The target was an RES domain-containing protein from a Gammaproteobacteria bacterium.

Target sequence: MLIWRLVKSKHQHTAFSGIGSKLAGGRWTPIGVSAVYTSESPSLAMAEMLVHMETVHFKADYLLIPADLPDNIEILMLHEKKLPANWRNTYEDPKLQTIGKQWIESGASAVICVPSAVMPLEYNYILNPEHPDFEHIEILEAIPFDFDERLRR

Starting minibinder sequence: DDDDFDYNIRKFFKLYRELRKELRKKTKEFLRDVEKALAKKPNLSEEEKKEIMKIARRAARRRNRALFEKLSQADDSEDDDIVEELLKLV

Folding the sequences together gives this model.
Amino acid sequence: MLIWRLVKSKHQHTAFSGIGSKLAGGRWTPIGVSAVYTSESPSLAMAEMLVHMETVHFKADYLLIPADLPDNIEILMLHEKKLPANWRNTYEDPKLQTIGKQWIESGASAVICVPSAVMPLEYNYILNPEHPDFEHIEILEAIPFDFDERLRR
Amino acid sequence: DDDDFDYNIRKFFKLYRELRKELRKKTKEFLRDVEKALAKKPNLSEEEKKEIMKIARRAARRRNRALFEKLSQADDSEDDDIVEELLKLV
Repeated sequence: MLIWRLVKSKHQHTAFSGIGSKLAGGRWTPIGVSAVYTSESPSLAMAEMLVHMETVHFKADYLLIPADLPDNIEILMLHEKKLPANWRNTYEDPKLQTIGKQWIESGASAVICVPSAVMPLEYNYILNPEHPDFEHIEILEAIPFDFDERLRR
Repeated sequence: DDDDFDYNIRKFFKLYRELRKELRKKTKEFLRDVEKALAKKPNLSEEEKKEIMKIARRAARRRNRALFEKLSQADDSEDDDIVEELLKLV
């Protein structure tokens, strides 16, 4: 199964290290926790980046990086019933970061599937780079990516 | 309450690990039983036996995924018995 990560070209070699989330945190993990955020599709990966982009960011070079999840890898499916009410409307909700932190600390899986806050009915896949099964995820060749000029508003 | 939320999430990941541990045991037993049954079938080629094992592994993975999904959808008020109840479906 393919999952997708969109990154600036200068970050290609650390794209799957988890250092970005460790330094800055994310929706599902607090600062200090290494995690890799990926999406079910290239279009979702683009949408997830666009909601945080400013005009200056469109000048950078980007790479779309596919990774292959082997058929036997455990993927923990996080059901919306476990999420707080209105979780989509609250950027940086501490309860979401608690879920991600406890998932990492539990060692339950190398991959957690979470609903997208940006695209209803679509899913993001968060990876634990420190989990023993992470080494079985195959990172594939990066693809140069250009945003459509009409998205630069 | 935030303390209840943290507790319920810890409980969910604990129950997930317990279910995983038990399902790994059940899968091991199931695949051993299939291998034993195939050993009693001399009319099947080694390639046919290999294909049947492949089907059995896939079936076990589908069953296990369905049980993890049931655990994920369970009410937070359910107690530790849910792992035992789910294992009865195996």

All structures and outcomes were computed predictions, with nothing measured in the laboratory.

## Trial 1

The Arg10Leu and Phe68Tyr variant was predicted to be a weaker binder than the starting design. On the binder's first helix, Arg10 had lain against target Gln102 and shared a backbone hydrogen bond with it; leucine kept only the packing. Binder Phe13 also lost touch with target Ser106. On the second helix, either ring at position 68 merely grazed target Glu74.

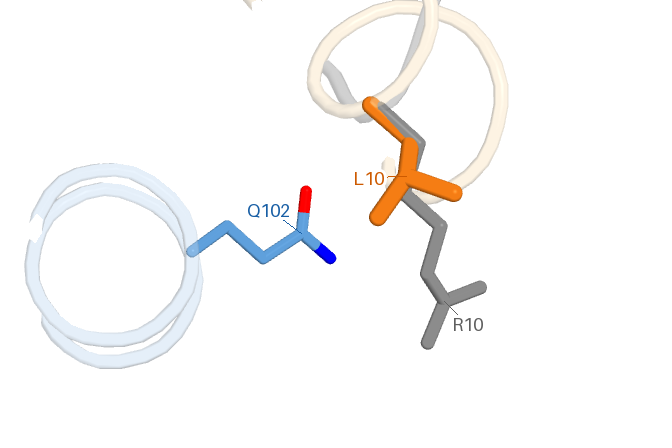
Arg10Leu beside target Gln102, with the old side chain gray, the new one orange and target residues blue. These views use one predicted model apiece and draw its polar contacts as dashes; the text goes by what most predictions agree on, which may be fewer bonds.

## Trial 2

One would have expected Phe5Leu with Gln73Glu to bind more weakly than the starting design. The smaller Leu5 still met target Pro84 and Lys95 but no longer reached Ile99. Glu73 only brushed target His79, against which glutamine had rested, and binder Arg10 lost its hydrogen bond. Neither replacement could be blamed alone.

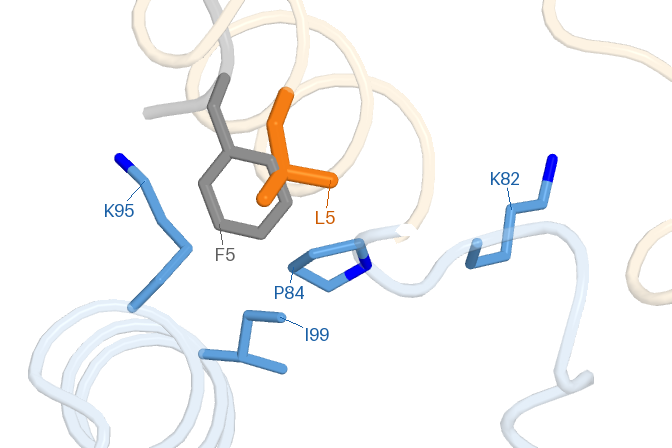
Phe5Leu among target Lys82, Pro84, Lys95 and Ile99.

## Trial 3

With Ile9Val, Phe12Met, Arg17Leu and Arg61Glu, predicted affinity stayed about level, and the starting design was kept. Val9 preserved the contacts with target Ile99 and Gln102, while Met12 traded target Leu76 for Leu78. Leu17 gave up a hydrogen bond to the backbone of target Ser106 but still packed there, and Glu61 left target Asn72. Nonpolar side chains apparently sufficed at these three first-helix positions.

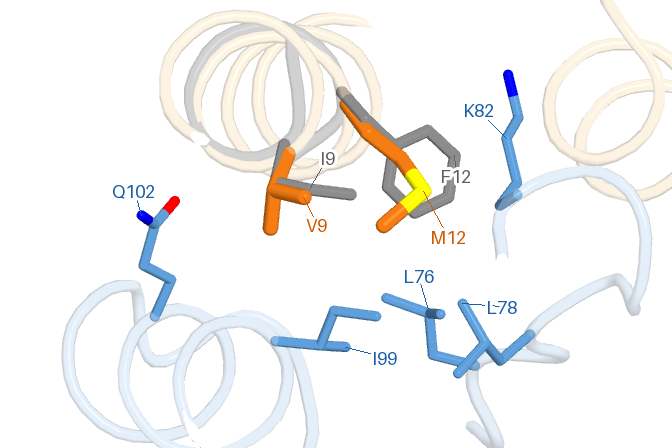
Ile9Val and Phe12Met near target Leu76, Leu78, Lys82 and Ile99.

## Trial 4

The Arg10Ser, Phe13Lys, Arg65Lys and Ala74Asp variant was predicted to be a far weaker binder than the starting design. It could not be placed reliably on the target. Binder Phe13 had nestled among target Leu76, Ile99, Gln102, Trp103 and Ser106, so a charge in that largely nonpolar patch was a plausible cause, though not an isolated one.

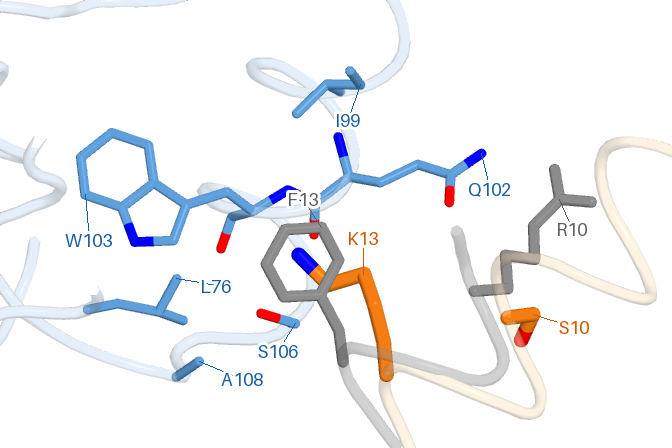
Phe13Lys and Arg10Ser, laid onto the earlier pose, near target Leu76, Ile99, Gln102 and Trp103.

## Trial 5

One would have expected Arg20Lys, Phe68Val, Gln73Leu and Asp76His to leave binding about as tight, so the starting design remained. Lys20 kept the salt bridge to target Glu74 while losing Ala108, and Val68 made no lasting contact. Leu73 added a backbone hydrogen bond with target Lys81. In the binder's loop, His76 hydrogen-bonded to target Lys82 in place of a salt bridge. Retaining both polar links may have cushioned the changes.

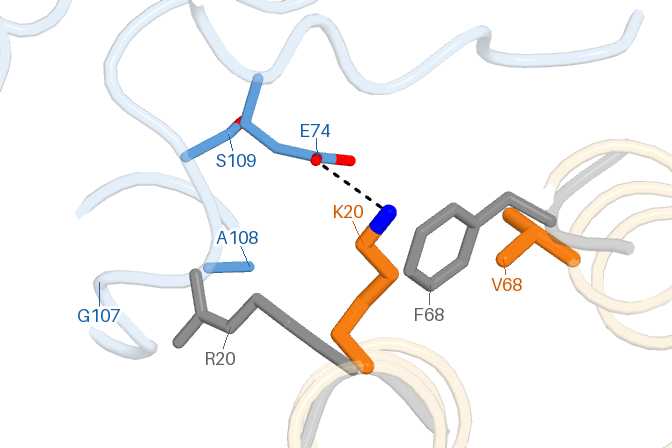
Arg20Lys and Phe68Val near target Glu74 and Ala108.

## Trial 6

With Phe13Tyr and Tyr16Arg, predicted affinity fell below that of the starting design. No dependable binding arrangement emerged. Both original rings had covered target Leu76, and adding a hydroxyl and a charge around that hydrophobic side chain probably suited it poorly.

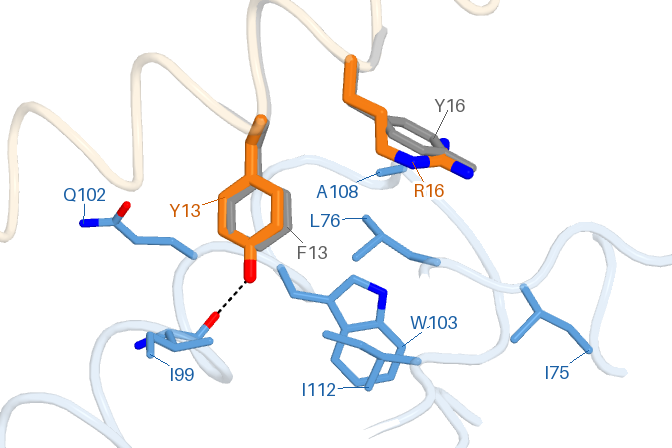
Phe13Tyr and Tyr16Arg around target Leu76, Trp103 and Ala108.

## Trial 7

The Asp6Gln, Tyr16Phe, Arg17Ile and Gln73Glu variant was predicted to be a stronger binder than the starting design. Phe16 kept target Leu76 and Ala108, and Ile17 kept Ser106 and Ala108, without arginine's hydrogen bond. Gln6 settled against target Thr98, and Glu73 exchanged packing on target His79 for a backbone hydrogen bond with Lys81. Binder Arg24 gained a salt bridge to target Asp133, although some contacts with Gln102 and Ser106 disappeared.

A less polar surface over target Ala108 may have helped, but the credit belonged to the group. All four replacements were carried forward.

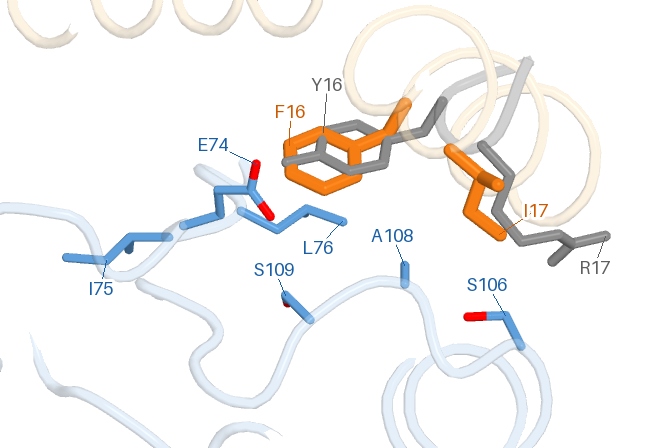
Tyr16Phe and Arg17Ile facing target Leu76, Ser106 and Ala108.

## Trial 8

One would have expected Phe12Tyr with Ser72Ala to bind more tightly than the best design so far. Tyr12 kept the ring's packing against target Leu76 and Lys82 and added a hydrogen bond to the backbone of Met77. Exposed loop backbone offers polar partners, which could explain why a hydroxyl suited this spot. Ala72 lay against target Met77 as serine had, and binder Glu69 joined it, while a few contacts elsewhere lapsed. Both replacements were kept.

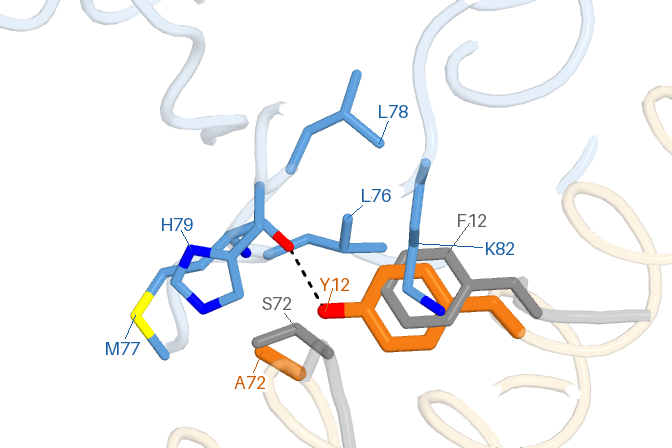
Phe12Tyr and Ser72Ala around target Leu76, Met77 and Lys82.

## Trial 9

With Ile9Met and Ser77Asp, predicted affinity roughly matched the best design so far, which stayed unchanged. Isoleucine had touched only target Ile99, whereas the longer methionine also reached Leu78 and Lys82. Binder loop position 77 stayed clear of the target. The extra contacts brought no evident benefit.

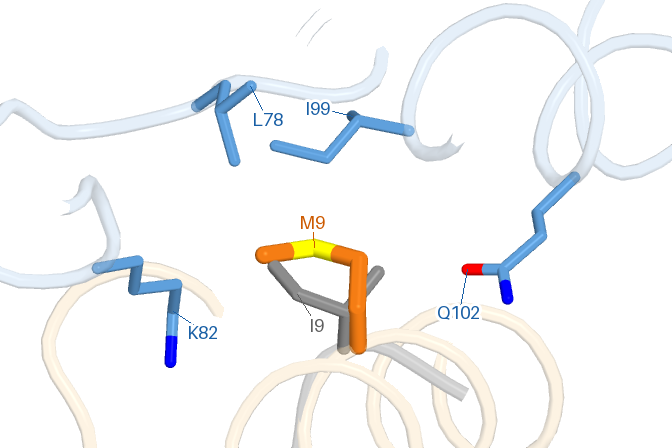
Ile9Met among target Leu78, Lys82 and Ile99.

## Trial 10

The Phe5Leu and Arg61Gly variant was predicted to be a stronger binder than the best design so far. Leu5 exchanged target Leu83 for Lys95 and held Pro84 and Ile99. Gly61 gave up most of arginine's contact with target Asp71 and Asn72. Elsewhere, binder Asp2, Gln6 and Tyr12 gained packing, while Ile17 left target Ser106.

Leucine had missed target Ile99 in trial 2, so its fit seemed to depend on the surrounding sequence. Both replacements were carried forward.

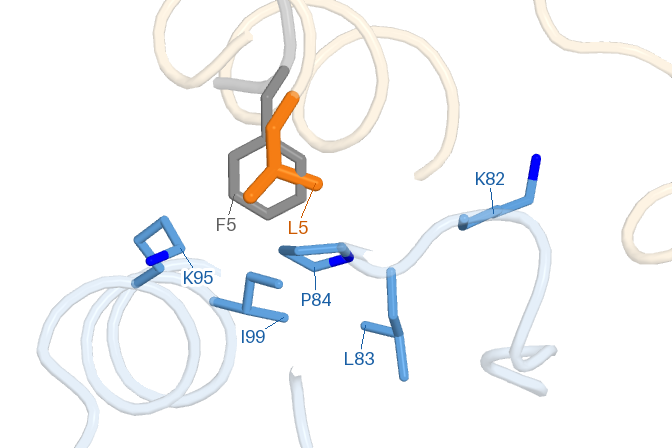
Phe5Leu near target Leu83, Pro84, Lys95 and Ile99.

## Trial 11

One would have expected the Arg58Lys and Phe68Tyr variant to bind about as tightly as the best design so far, and it was not adopted. Both conservative replacements preserved their contacts: position 58 skimmed target Asp71, and ring 68 rested on target Glu74. In hindsight, this cast suspicion on Arg10Leu in trial 1, though the background differed.

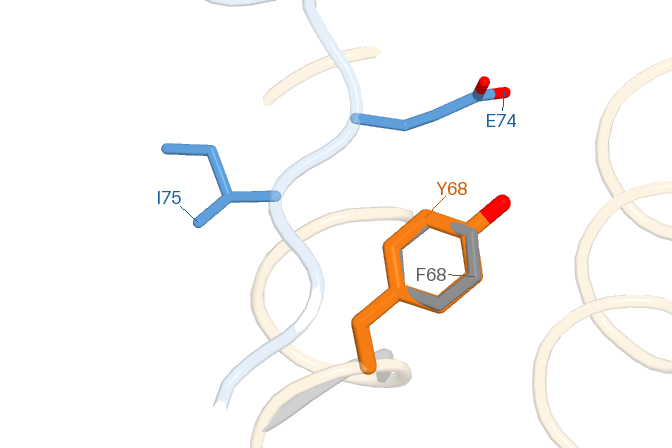
Phe68Tyr beside target Glu74 and Ile75.

## Trial 12

With Tyr12His and Phe16Tyr, predicted affinity dropped far below that of the best design so far. Tyr16 retained all of phenylalanine's partners. His12, smaller and more polar than tyrosine, kept only target Lys82, losing Leu76, Met77 and the backbone hydrogen bond. Position 12 was therefore the likelier culprit, although the pair was not separated.

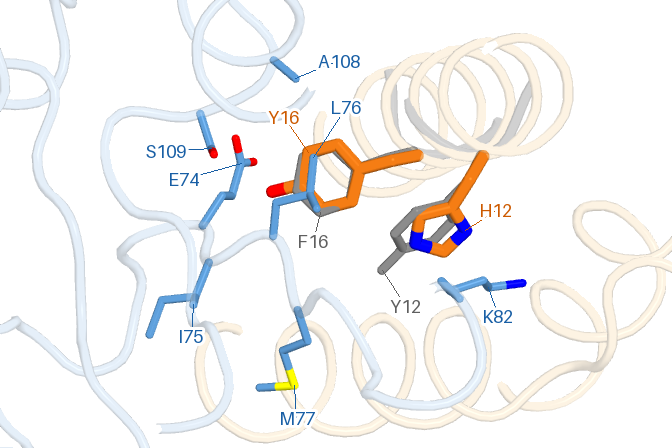
Phe16Tyr and Tyr12His near target Leu76, Met77, Lys82 and Ala108.

## Trial 13

The Arg58Lys and Asp76Gly variant was predicted to be a much weaker binder than the best design so far. Its position on the target was uncertain. Since Arg58Lys had been tolerated in trial 11, the loss pointed to Asp76Gly, which removed the salt bridge to target Lys82 and may have loosened the binder's loop. Histidine had served there in trial 5, suggesting that a polar partner mattered more than the charge itself.

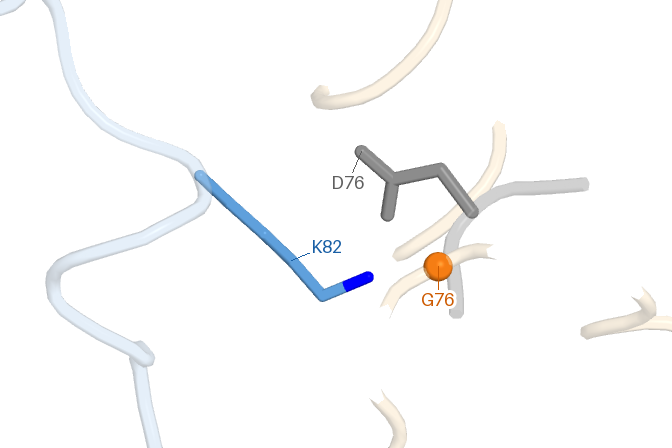
Asp76Gly opposite target Lys82.

## Trial 14

One would have expected Phe16Gln, Arg20Gln, Arg24Ser and Phe68Trp together to bind far more weakly than the best design so far. The binder shifted on the target. Gln16 found a hydrogen bond to the backbone of target Met77 but abandoned Ile75, Ala108 and Ser109. Gln20 lost arginine's bonds to the backbone of target Gly107 and Ala108, Ser24 lost the salt bridges to target Glu74 and Asp133, and Trp68 left Glu74. Removing a ring and two positive charges probably undid the fit to this partly acidic surface.

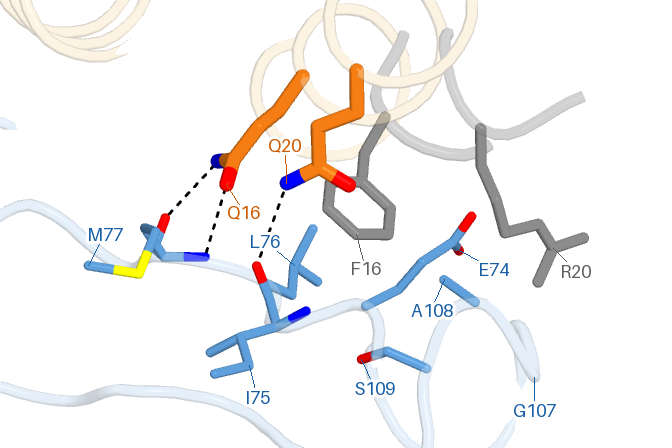
Phe16Gln and Arg20Gln near target Glu74, Leu76, Met77 and Ala108.

## Trial 15

With Asn8Asp and Asp75Met, predicted affinity fell sharply from the best design so far. No trustworthy complex was obtained. Binder Asn8 had made no stable contact and Asp75 had only grazed target Lys81, so the contacts did not explain the loss.

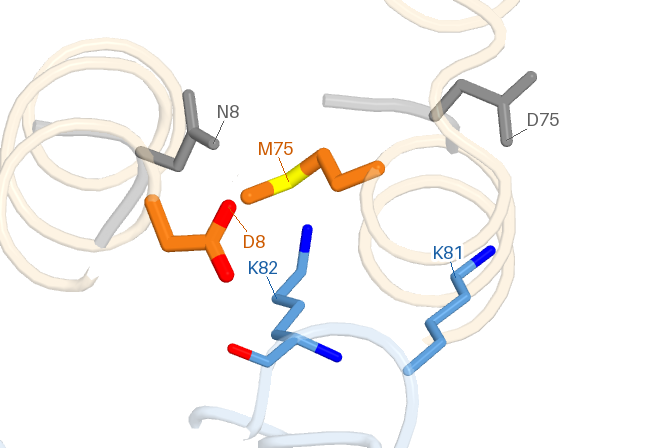
Asn8Asp and Asp75Met, laid onto the earlier pose, near target Lys81 and Lys82.

## Trial 16

The Gln6Phe, Arg24Tyr, Glu69Pro and Glu73Trp variant was predicted to be a far weaker binder than the best design so far. It had no well-defined placement. Phenylalanine could not reproduce Gln6's hydrogen bond to target Gln102, nor tyrosine Arg24's salt bridges. Proline might have distorted the second helix at target Met77, and tryptophan added bulk beside target Lys81. Any of these could have contributed.

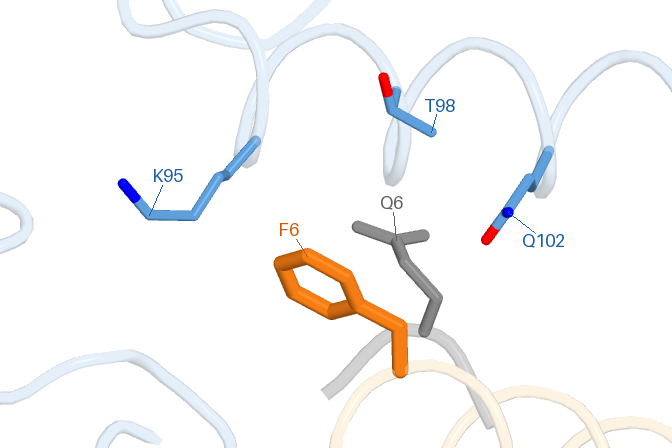
Gln6Phe, laid onto the earlier pose, near target Lys95, Thr98 and Gln102.

## Trial 17

One would have expected Leu5Ile, Arg10Asn, Arg20Tyr and Ala74Gln to bind much more weakly than the best design so far. The modelled arrangement was again unreliable. Binder Arg10 and Ala74 had been marginal contacts, whereas Leu5 had packed against three target residues. Arg20Tyr was a reasonable suspect, putting a neutral ring where arginine had met target Glu74 and the backbone of Gly107 and Ala108.

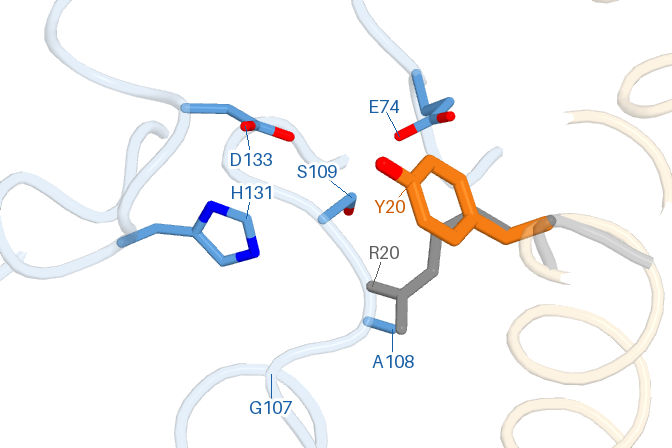
Arg20Tyr, laid onto the earlier pose, near target Glu74, Gly107 and Ala108.

## The final design

The best design overall came from trial 10 and was predicted to bind far better than the start, with a confidently modelled interface. It carried Phe5Leu, Asp6Gln, Phe12Tyr, Tyr16Phe, Arg17Ile, Arg61Gly, Ser72Ala and Gln73Glu.

Final sequence: DDDDLQYNIRKYFKLFIELRKELRKKTKEFLRDVEKALAKKPNLSEEEKKEIMKIARRAAGRRNRALFEKLAEADDSEDDDIVEELLKLV

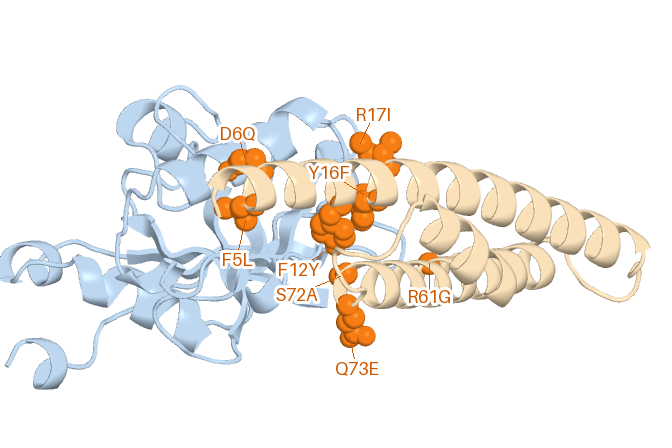
The final complex, with the target pale blue, the binder pale orange and side chains differing from the start as orange spheres.

## What the target wanted

The predictions favored a first helix with aromatic rings at binder positions 12, 13 and 16 around target Leu76: tyrosine at 12, to reach the backbone of Met77, and phenylalanine at the other two. Nonpolar side chains suited positions 5 and 9, against target Ile99, and 17, against Ala108.

Around this core they favored positive residues at binder positions 20 and 24, near target Glu74 and Asp133, and a polar partner at 76 for target Lys82. On the second helix, Arg62 and Arg65 held target Asp71, while Glu69 and Ala72 covered Met77.

The changes to avoid, all judged in combinations, were charged or more polar replacements for the core rings, neutral residues at 20 and 24, glycine at 76 and proline at 69.